The target is a chalcone isomerase domain-containing protein from an unclassified Azospirillum. Its site is a largely hydrophobic surface where strands, loops and helices meet, and the binder is a nanobody.

Target sequence: MRWALGALLLVSALCSASPLPAAEPQSAALPSAAPPPLALAGCAARRFLLFPVYDLHLYLPQRPASEAVAFDPGTPKAMELTVTYPGNIPGRMPGSWRTRFEERRLPPALIADLDRLYQNLKGGDVLAIEYRPGRGSVVRLNTVTQTVNPGPALIEALLDIWMGPRALNPEIRAQLLSGHC

Starting nanobody: DVQLVESGGGSVQAGGSLRLSCAASGKTSSIKVMGWFRQAPGKEREGVAAGITDTGATYYADSVKGRFTVSLDNAENTVYLQMNSLKPEDTALYYCAAVDFEGALFPLNPGDAYWGQGTQVTVSS

Structure prediction before any mutation:
Amino acid sequence: MRWALGALLLVSALCSASPLPAAEPQSAALPSAAPPPLALAGCAARRFLLFPVYDLHLYLPQRPASEAVAFDPGTPKAMELTVTYPGNIPGRMPGSWRTRFEERRLPPALIADLDRLYQNLKGGDVLAIEYRPGRGSVVRLNTVTQTVNPGPALIEALLDIWMGPRALNPEIRAQLLSGHC
Amino acid sequence: DVQLVESGGGSVQAGGSLRLSCAASGKTSSIKVMGWFRQAPGKEREGVAAGITDTGATYYADSVKGRFTVSLDNAENTVYLQMNSLKPEDTALYYCAAVDFEGALFPLNPGDAYWGQGTQVTVSS
């Protein structure tokens, strides 16, 4: 989950019904047997003041990967975030992340559930989102999974955070498409 | 709401030692990370060392590992940098930094840290 502060797009957000993420144990690693299988497109590490914050993995159907392929709503994709900060994650979901979710019209109940998920993250936790066209998205925290149904909106909002035109660190974008770790 | 005051800078011969300290005052209960950056003339500011206040975990730039030690005194809200085996390339303005997580951890930006005014370290050959 990504978090930021911002207030400029409050006018047009509307809610629709969305499920609360619910429990099914799953491995932290994505299954390779799903058709089409996803391959590692790249990895990035976020640090601040030398301390680790998180690692990101992007999965796409094939290599070499491109930004255009990653943002194509017809492309199955997954993003995996590992919390590398050694301790509990303080605070609330960032306001600017909420703004990106609102811009893509995620249901307000889903946004609230994502904020609660954020507040329970701790060091070593693995958060994964896998999107497949026509099948929705699977959100996984460690071994617990839930299917959510906002189409590609959730994964697109997450991609926008690290790879979009408002991303704070263009090196993360390049690393996520690099083909390696 | 957080003020950081560095001290301990000065001039030293190559191979010498210095100890920097940085005391935090004000609204310090939310500080989770304290550490040190440095900037030499004509160079970009770089991270030197950092400590996590609640776990005691420490992190170092490769250029200073084995020579510098960061330590925290949580009771005094003070971070120290022991600098041994100093080299002329360690000459820089050293800044204390503190990170407050009242905002969000994941989109952490340079502006989310508090900064001191800096203390000069000069290492002569």
């Amino acid at each position: 989950m990504r978090w930021a502060l911002g207030a400029l797009l409050l006018v047009s957000a509307l809610c629709s019904a969305s499920p609360l993420p619910a429990a099914e144990p799953q491995s932290a690693a994505l299954p390779s047997a799903a058709p089409p299988p996803l391959a590692l497109a790249g990895c990035a590490a976020r640090r601040f003041l030398l301390f680790p914050v998180y690692d990101l993995h992007l999965y796409l159907p094939q290599r070499p990967a491109s930004e255009a392929v990653a943002f194509d709503p017809g492309t199955p994709k997954a993003m995996e975030l590992t919390v590398t900060y050694p301790g509990n994650i303080p605070g609330r979901m960032p306001g600017s992340w909420r703004t990106r979710f609102e811009e893509r019209r995620l249901p307000p109940a889903l946004i609230a559930d994502l904020d609660r998920l954020y507040q329970n993250l701790k060091g070593g936790d693995v958060l994964a989102i896998e999107y497949r066209p026509g099948r929705g998205s699977v959100v996984r925290l460690n071994t617990v999974t839930q299917t959510v149904n906002p189409g590609p909106a959730l994964i697109e909002a997450l991609l926008d955070i690290w790879m979009g035109p408002r991303a704070l660190n263009p090196e993360i974008r390049a690393q996520l498409l690099s083909g390696h770790c | 709401d957080v003020q950081l005051v560095e001290s301990g800078g000065g001039s030293v011969q190559a191979g010498g030692s210095l100890r920097l300290s940085c005391a935090a005052s004000g609204k310090t209960s939310s500080i989770k990370v304290m550490g040190w950056f440095r900037q030499a003339p004509g160079k970009e500011r770089e991270g030197v060392a950092a400590g996590i206040t609640d776990t005691g975990a420490t992190y170092y730039a490769d250029s200073v590992k084995g020579r510098f030690t960061v330590s925290l005194d949580n009771a005094e809200n003070t971070v120290y940098l022991q600098m041994n085996s100093l080299k002329p390339e360690d000459t820089a303005l050293y800044y204390c930094a503190a990170v407050d997580f009242e905002g969000a951890l994941f989109p952490l930006n340079p502006g989310d840290a508090y900064w001191g005014q800096g203390t000069q370290v000069t290492v002569s050959s």

All structures and binding outcomes here are computed, and none has been checked by experiment. Numbering is sequential along each chain.

Initially, binder V33, F37, I52, Y59 and V99 gather around target residues F48 to P52, while binder F106, in CDR3, lies among target V53, Y54, L81, W97, Y118 and L121. Each mutant is made from the best design so far, the parent, and replaces it only if predicted to bind better.

A97G+F101H, both in CDR3, pushes predicted binding sharply downward. In the parent, A97 grazes target L49 and F101 rests against target F51, Y85 and P90. Histidine is more polar than phenylalanine, but the mutant cannot be placed reliably on the target, so the cause is unknown.

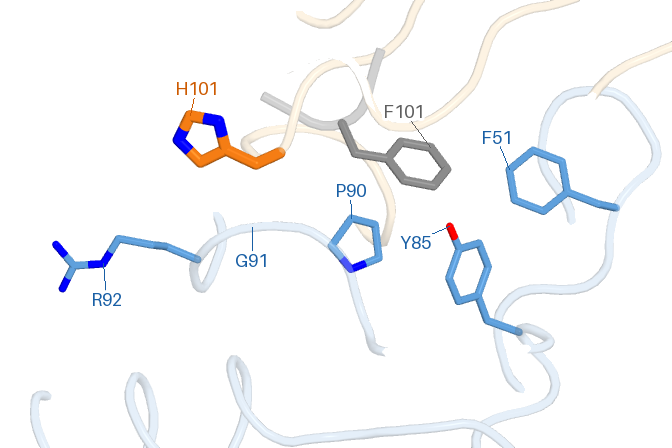
F101H is shown near target F51, Y85 and P90, with the old side chain gray, the new one orange and target residues blue. In every panel, a dashed line is a polar contact in that particular model; the discussion ignores those that don't recur across predictions.

The next mutant modeled is P107L+L108W, in CDR3, and it appears to impair binding. L107 keeps target P94 and adds target L168, but W108 loses target F51, and binder L105 loses its backbone hydrogen bond to target Y118. The larger side chains may displace the loop.

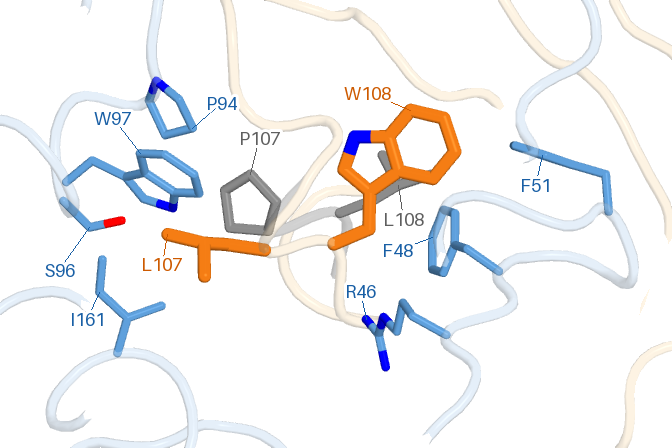
P107L+L108W is shown with target R46, F48, F51 and P94.

With K32I+F101I, the predicted association deteriorates greatly. I32, in CDR1, only skims the target, and I101 retains target P90 without F51 or Y85. Binder A104 loses target P94, and binder L105 loses target Y85 and its bond to Y118, suggesting that a disturbance spreads along CDR3.

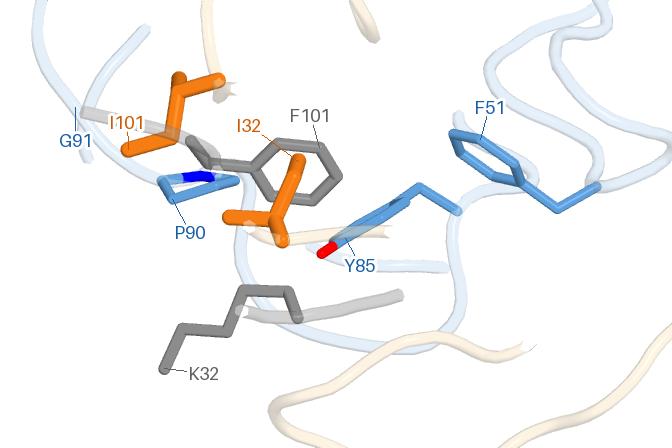
K32I+F101I is shown with target F51, Y85 and P90.

I52N+P107L drives computed binding far down. The parent's I52, in CDR2, lies against target F51 and Y85, and its P107 against target P94. An amide may suit those aromatic rings poorly, but the mutant yields no dependable structure to confirm this.

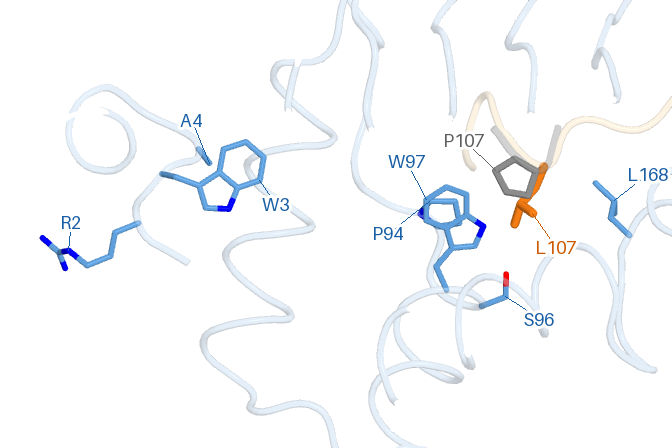
P107L is shown with target P94, S96 and W97.

Modeled next is V33F+G35A+L108M, which appears to impair binding severely. In the parent, V33 in CDR1 and L108 both touch target F51, whereas G35 has no lasting contact. Added bulk in CDR1 could cause crowding, although the mutant's position is too uncertain to tell.

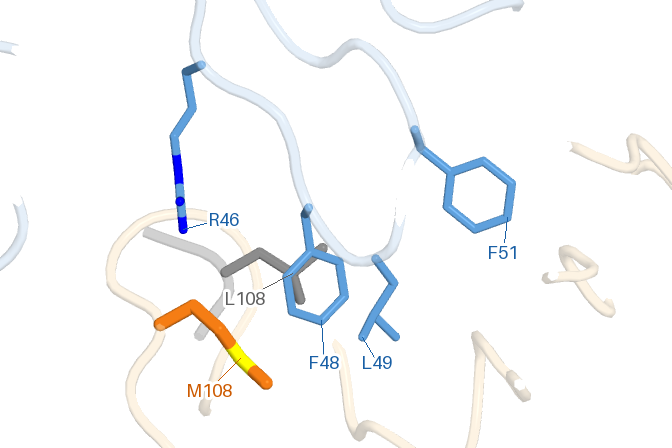
L108M is shown with target R46, F48 and F51.

With V33F+Y59R, the modeled association seems much weaker. F33 gains target L49, but R59, in CDR2, gives up target P52, and binder F101 and L108 both lose target F51. A flexible, charged chain is probably a poor substitute for a ring on this nonpolar stretch.

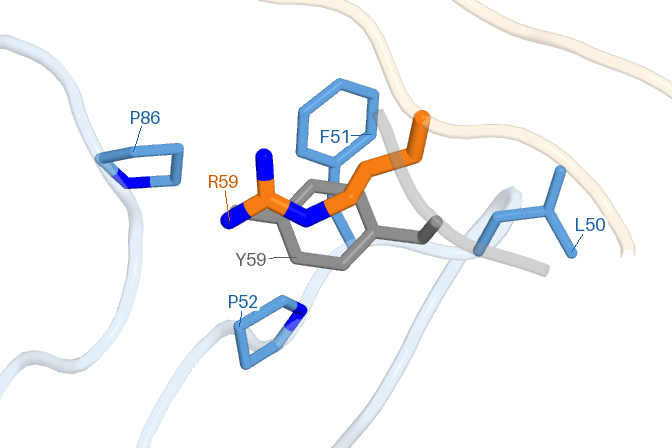
Y59R is shown with target L50, F51 and P52.

F101S+P107D pushes predicted binding upward, and this mutant becomes the parent. D107 stays against target P94 and adds a hydrogen bond to target S96, which proline's side chain cannot make. S101 keeps only target P90, but binder K32 and L105 now reach that proline too. L105 also gains target F51 and loses I89, while binder L108 loses target F51. The new bond and the repacking may together outweigh the missing ring.

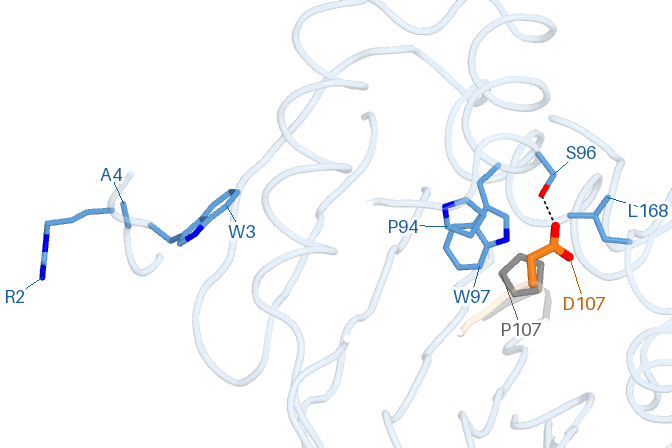
P107D is shown with target P94, S96 and W97.

When I52A+S101K+D107E is modeled, it appears to impair binding greatly. The short A52 no longer reaches target Y85 or P86, and K101 only brushes target P90. The longer E107 hydrogen-bonds to target W97 in place of S96. Any of these changes could contribute.

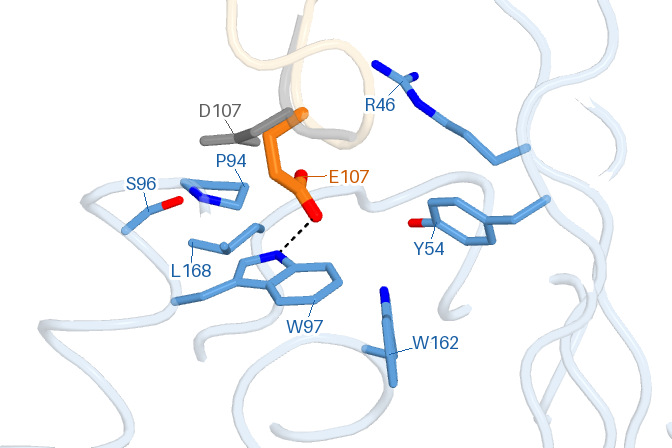
D107E is shown with target P94, S96 and W97.

With V33F+L108Y, the computed association deteriorates. F33 spreads from target F51 onto F48 and L49, while Y108 preserves the contact with target F48 and the backbone bond to target R46. The contacts do not explain the decline.

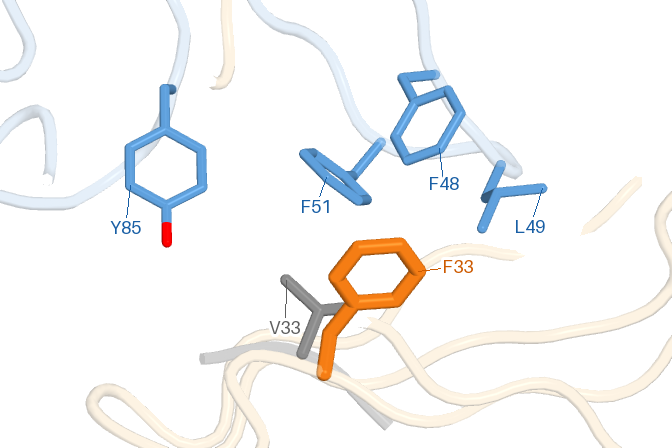
V33F is shown with target F48, L49 and F51.

K32F+A104G moves predicted binding strongly upward, and both mutations are carried forward. Where lysine meets only target P90, F32 lies against target F51, Y85 and P90, plausibly giving this patch the aromatic partner that binder F101 once supplied. G104 has just a glancing contact with target P94, but its flexibility may help binder L105 regain target I89. The two contributions cannot be separated.

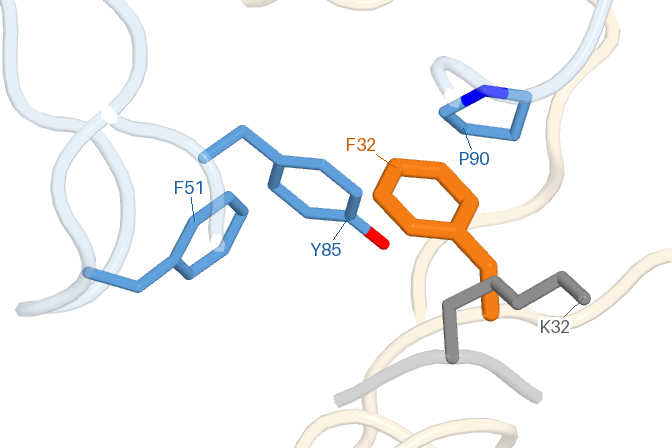
K32F is shown with target F51, Y85 and P90.

The model of D107P+N109D, in CDR3, suggests severely impaired binding. Restoring proline removes the hydrogen bond to target S96 and the contacts with target P94 and L168, while position 109 stays peripheral. Binder F106 also loses a backbone bond to target Y118, so D107 may help seat the loop.

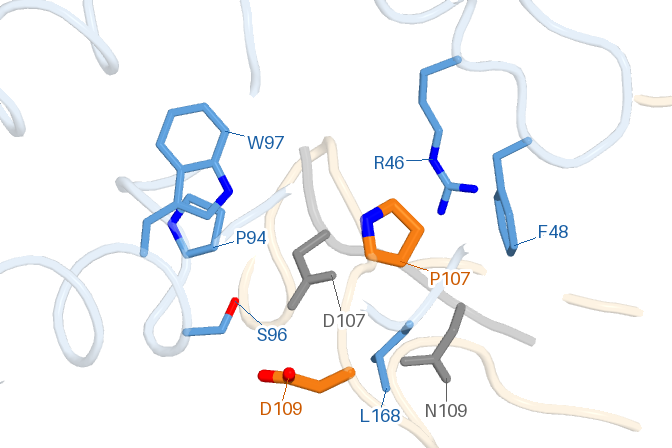
D107P+N109D is shown with target R46, P94, S96 and L168.

With Y59F+P110L, the predicted association seems to hold, and the parent stays. F59 keeps target L50, F51 and P52 and adds P86, suggesting that the hydroxyl is dispensable. L110, in CDR3, remains at the margin, and gains elsewhere come with losses, including that of binder F32 against target F51.

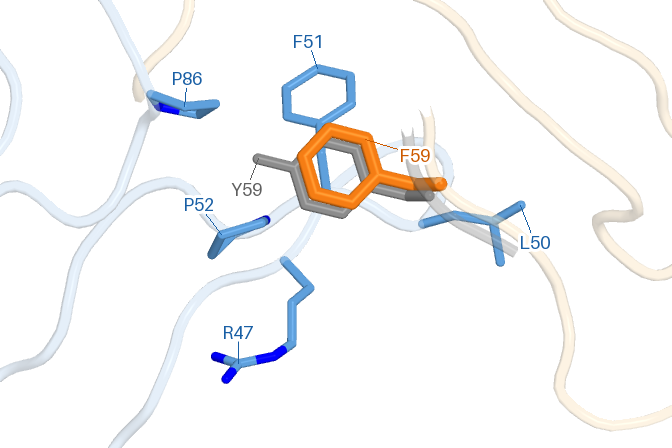
Y59F is shown with target L50, F51, P52 and P86.

F106T+L108Y sends computed binding steeply downward. T106 adds a hydrogen bond to target Y118 but abandons target V53, L81, I89, P94 and L121, whereas Y108 keeps leucine's contacts. A polar bond probably cannot compensate for an underfilled hydrophobic pocket.

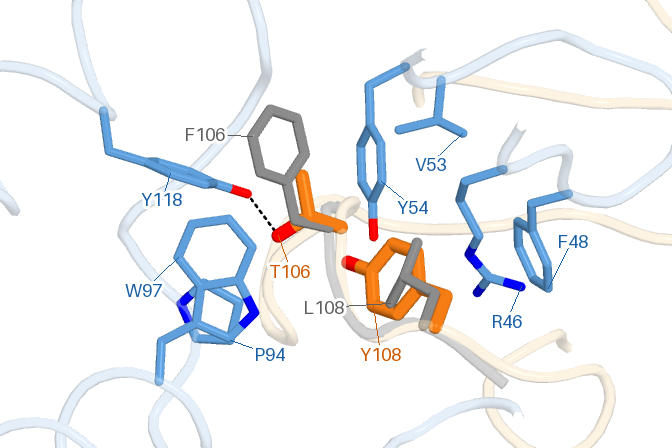
F106T+L108Y is shown with target F48, V53, Y54, W97 and Y118.

Here T55G+N109T+A113V is modeled, and it appears to enhance binding, giving a new parent. G55, in CDR2, drops faint contacts with target P86 and G87, and T109 merely brushes target F48. V113, in CDR3, reaches target F48, which alanine does not steadily touch in the preceding parent. Binder L108 also takes over from L105 at target F51. Better cover of target F48 is a plausible cause, though no mutation is tested alone.

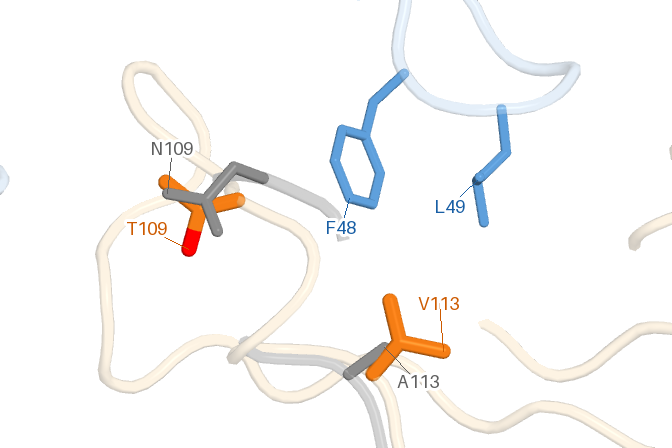
N109T+A113V is shown with target F48 and L49.

With F32Y+L108F, the modeled association weakens greatly. Y32 retains target P90 but loses F51 and Y85, and F108 also loses target F51. The added hydroxyl may be hard to bury, and a rigid ring may fit less well than leucine.

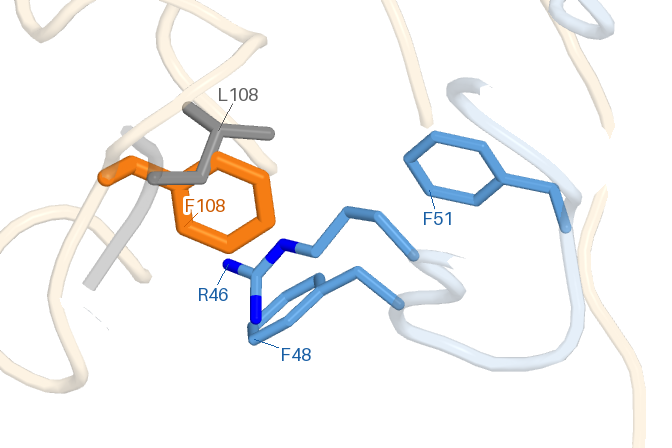
L108F is shown with target R46, F48 and F51.

L105Q+V113A pushes predicted binding far downward. Q105 keeps target P90 but loses target V53, Y85, I89 and the backbone bond to Y118, while A113 falls short of target F48. Both mutations withdraw nonpolar contact, the likely source of the decline.

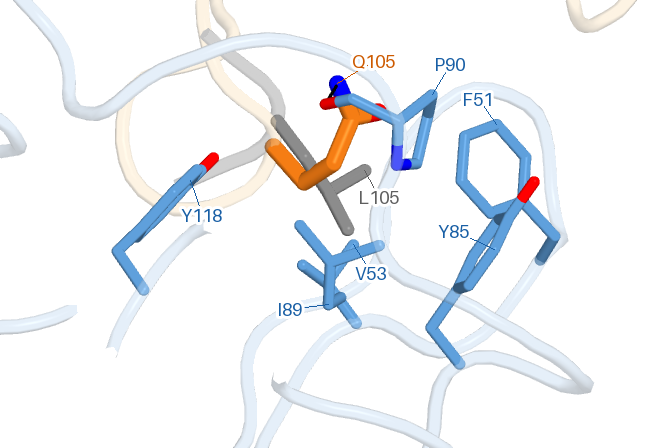
L105Q is shown with target V53, Y85, I89, P90 and Y118.

Modeling Y59P+F106L points to greatly impaired binding. P59 loses target P52 and may distort its own strand. L106 stays in the pocket but misses target V53, I89, P94 and L121, suggesting that size matters there as well as hydrophobicity.

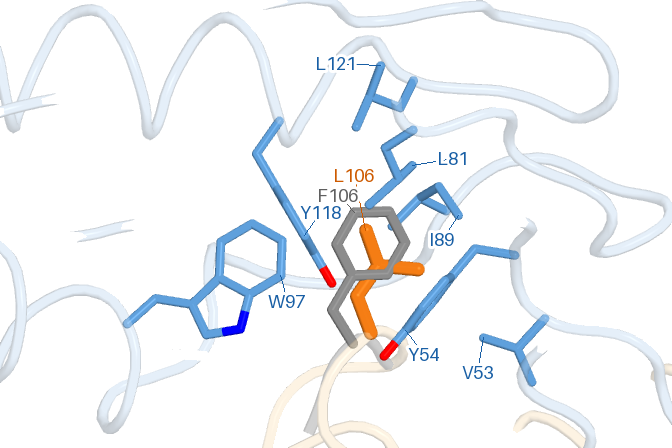
F106L is shown with target V53, Y54, W97, Y118 and L121.

With I52N+V99R, the predicted association deteriorates sharply. N52 exchanges nonpolar contact for hydrogen bonds to target Y85 and the backbone of target P86. R99, in CDR3, remains against target F48, while binder F32 and L108 lose target F51. The new bonds may not repay the cost of stripping water from polar groups.

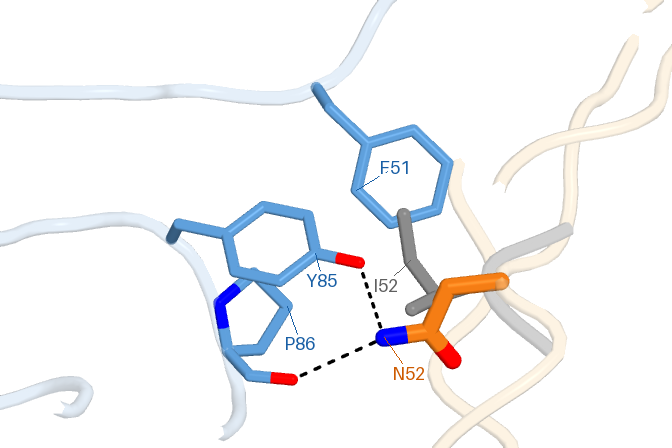
I52N is shown with target F51, Y85 and P86.

The best design overall carries K32F+T55G+F101S+A104G+P107D+N109T+A113V. It has a confidently modeled interface and is predicted to bind far better than the starting nanobody.

Final sequence: DVQLVESGGGSVQAGGSLRLSCAASGKTSSIFVMGWFRQAPGKEREGVAAGITDGGATYYADSVKGRFTVSLDNAENTVYLQMNSLKPEDTALYYCAAVDSEGGLFDLTPGDVYWGQGTQVTVSS

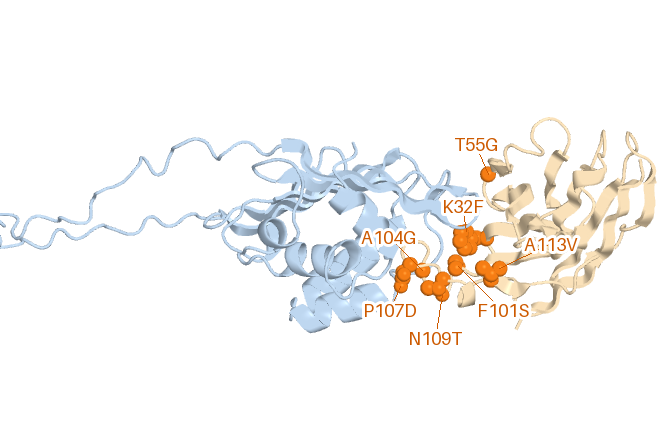
The final complex is shown with the target pale blue, the binder pale orange and side chains that differ from the start as orange spheres.

For this target, the predictions favor a hydrophobic CDR3 anchor: phenylalanine at binder position 106 among target Y54, W97 and Y118, and leucine at 105 against target V53, Y85 and I89. Backbone bonds to target Y118 and R46 accompany this anchor, as does an aspartate at binder 107 that reaches target S96. Around target F48, F51 and Y85, they favor a binder with phenylalanine at 32, isoleucine at 52, an aromatic ring at 59, leucine at 108 and valine at 33, 99 and 113.

They disfavor smaller side chains at binder 106, polar ones at 52 or 105, arginine at 59 or 99, and aromatic rings at 33 or 108. These preferences are inferred from combined mutations, but together they suggest that an added hydrogen bond helps only when the main nonpolar packing survives.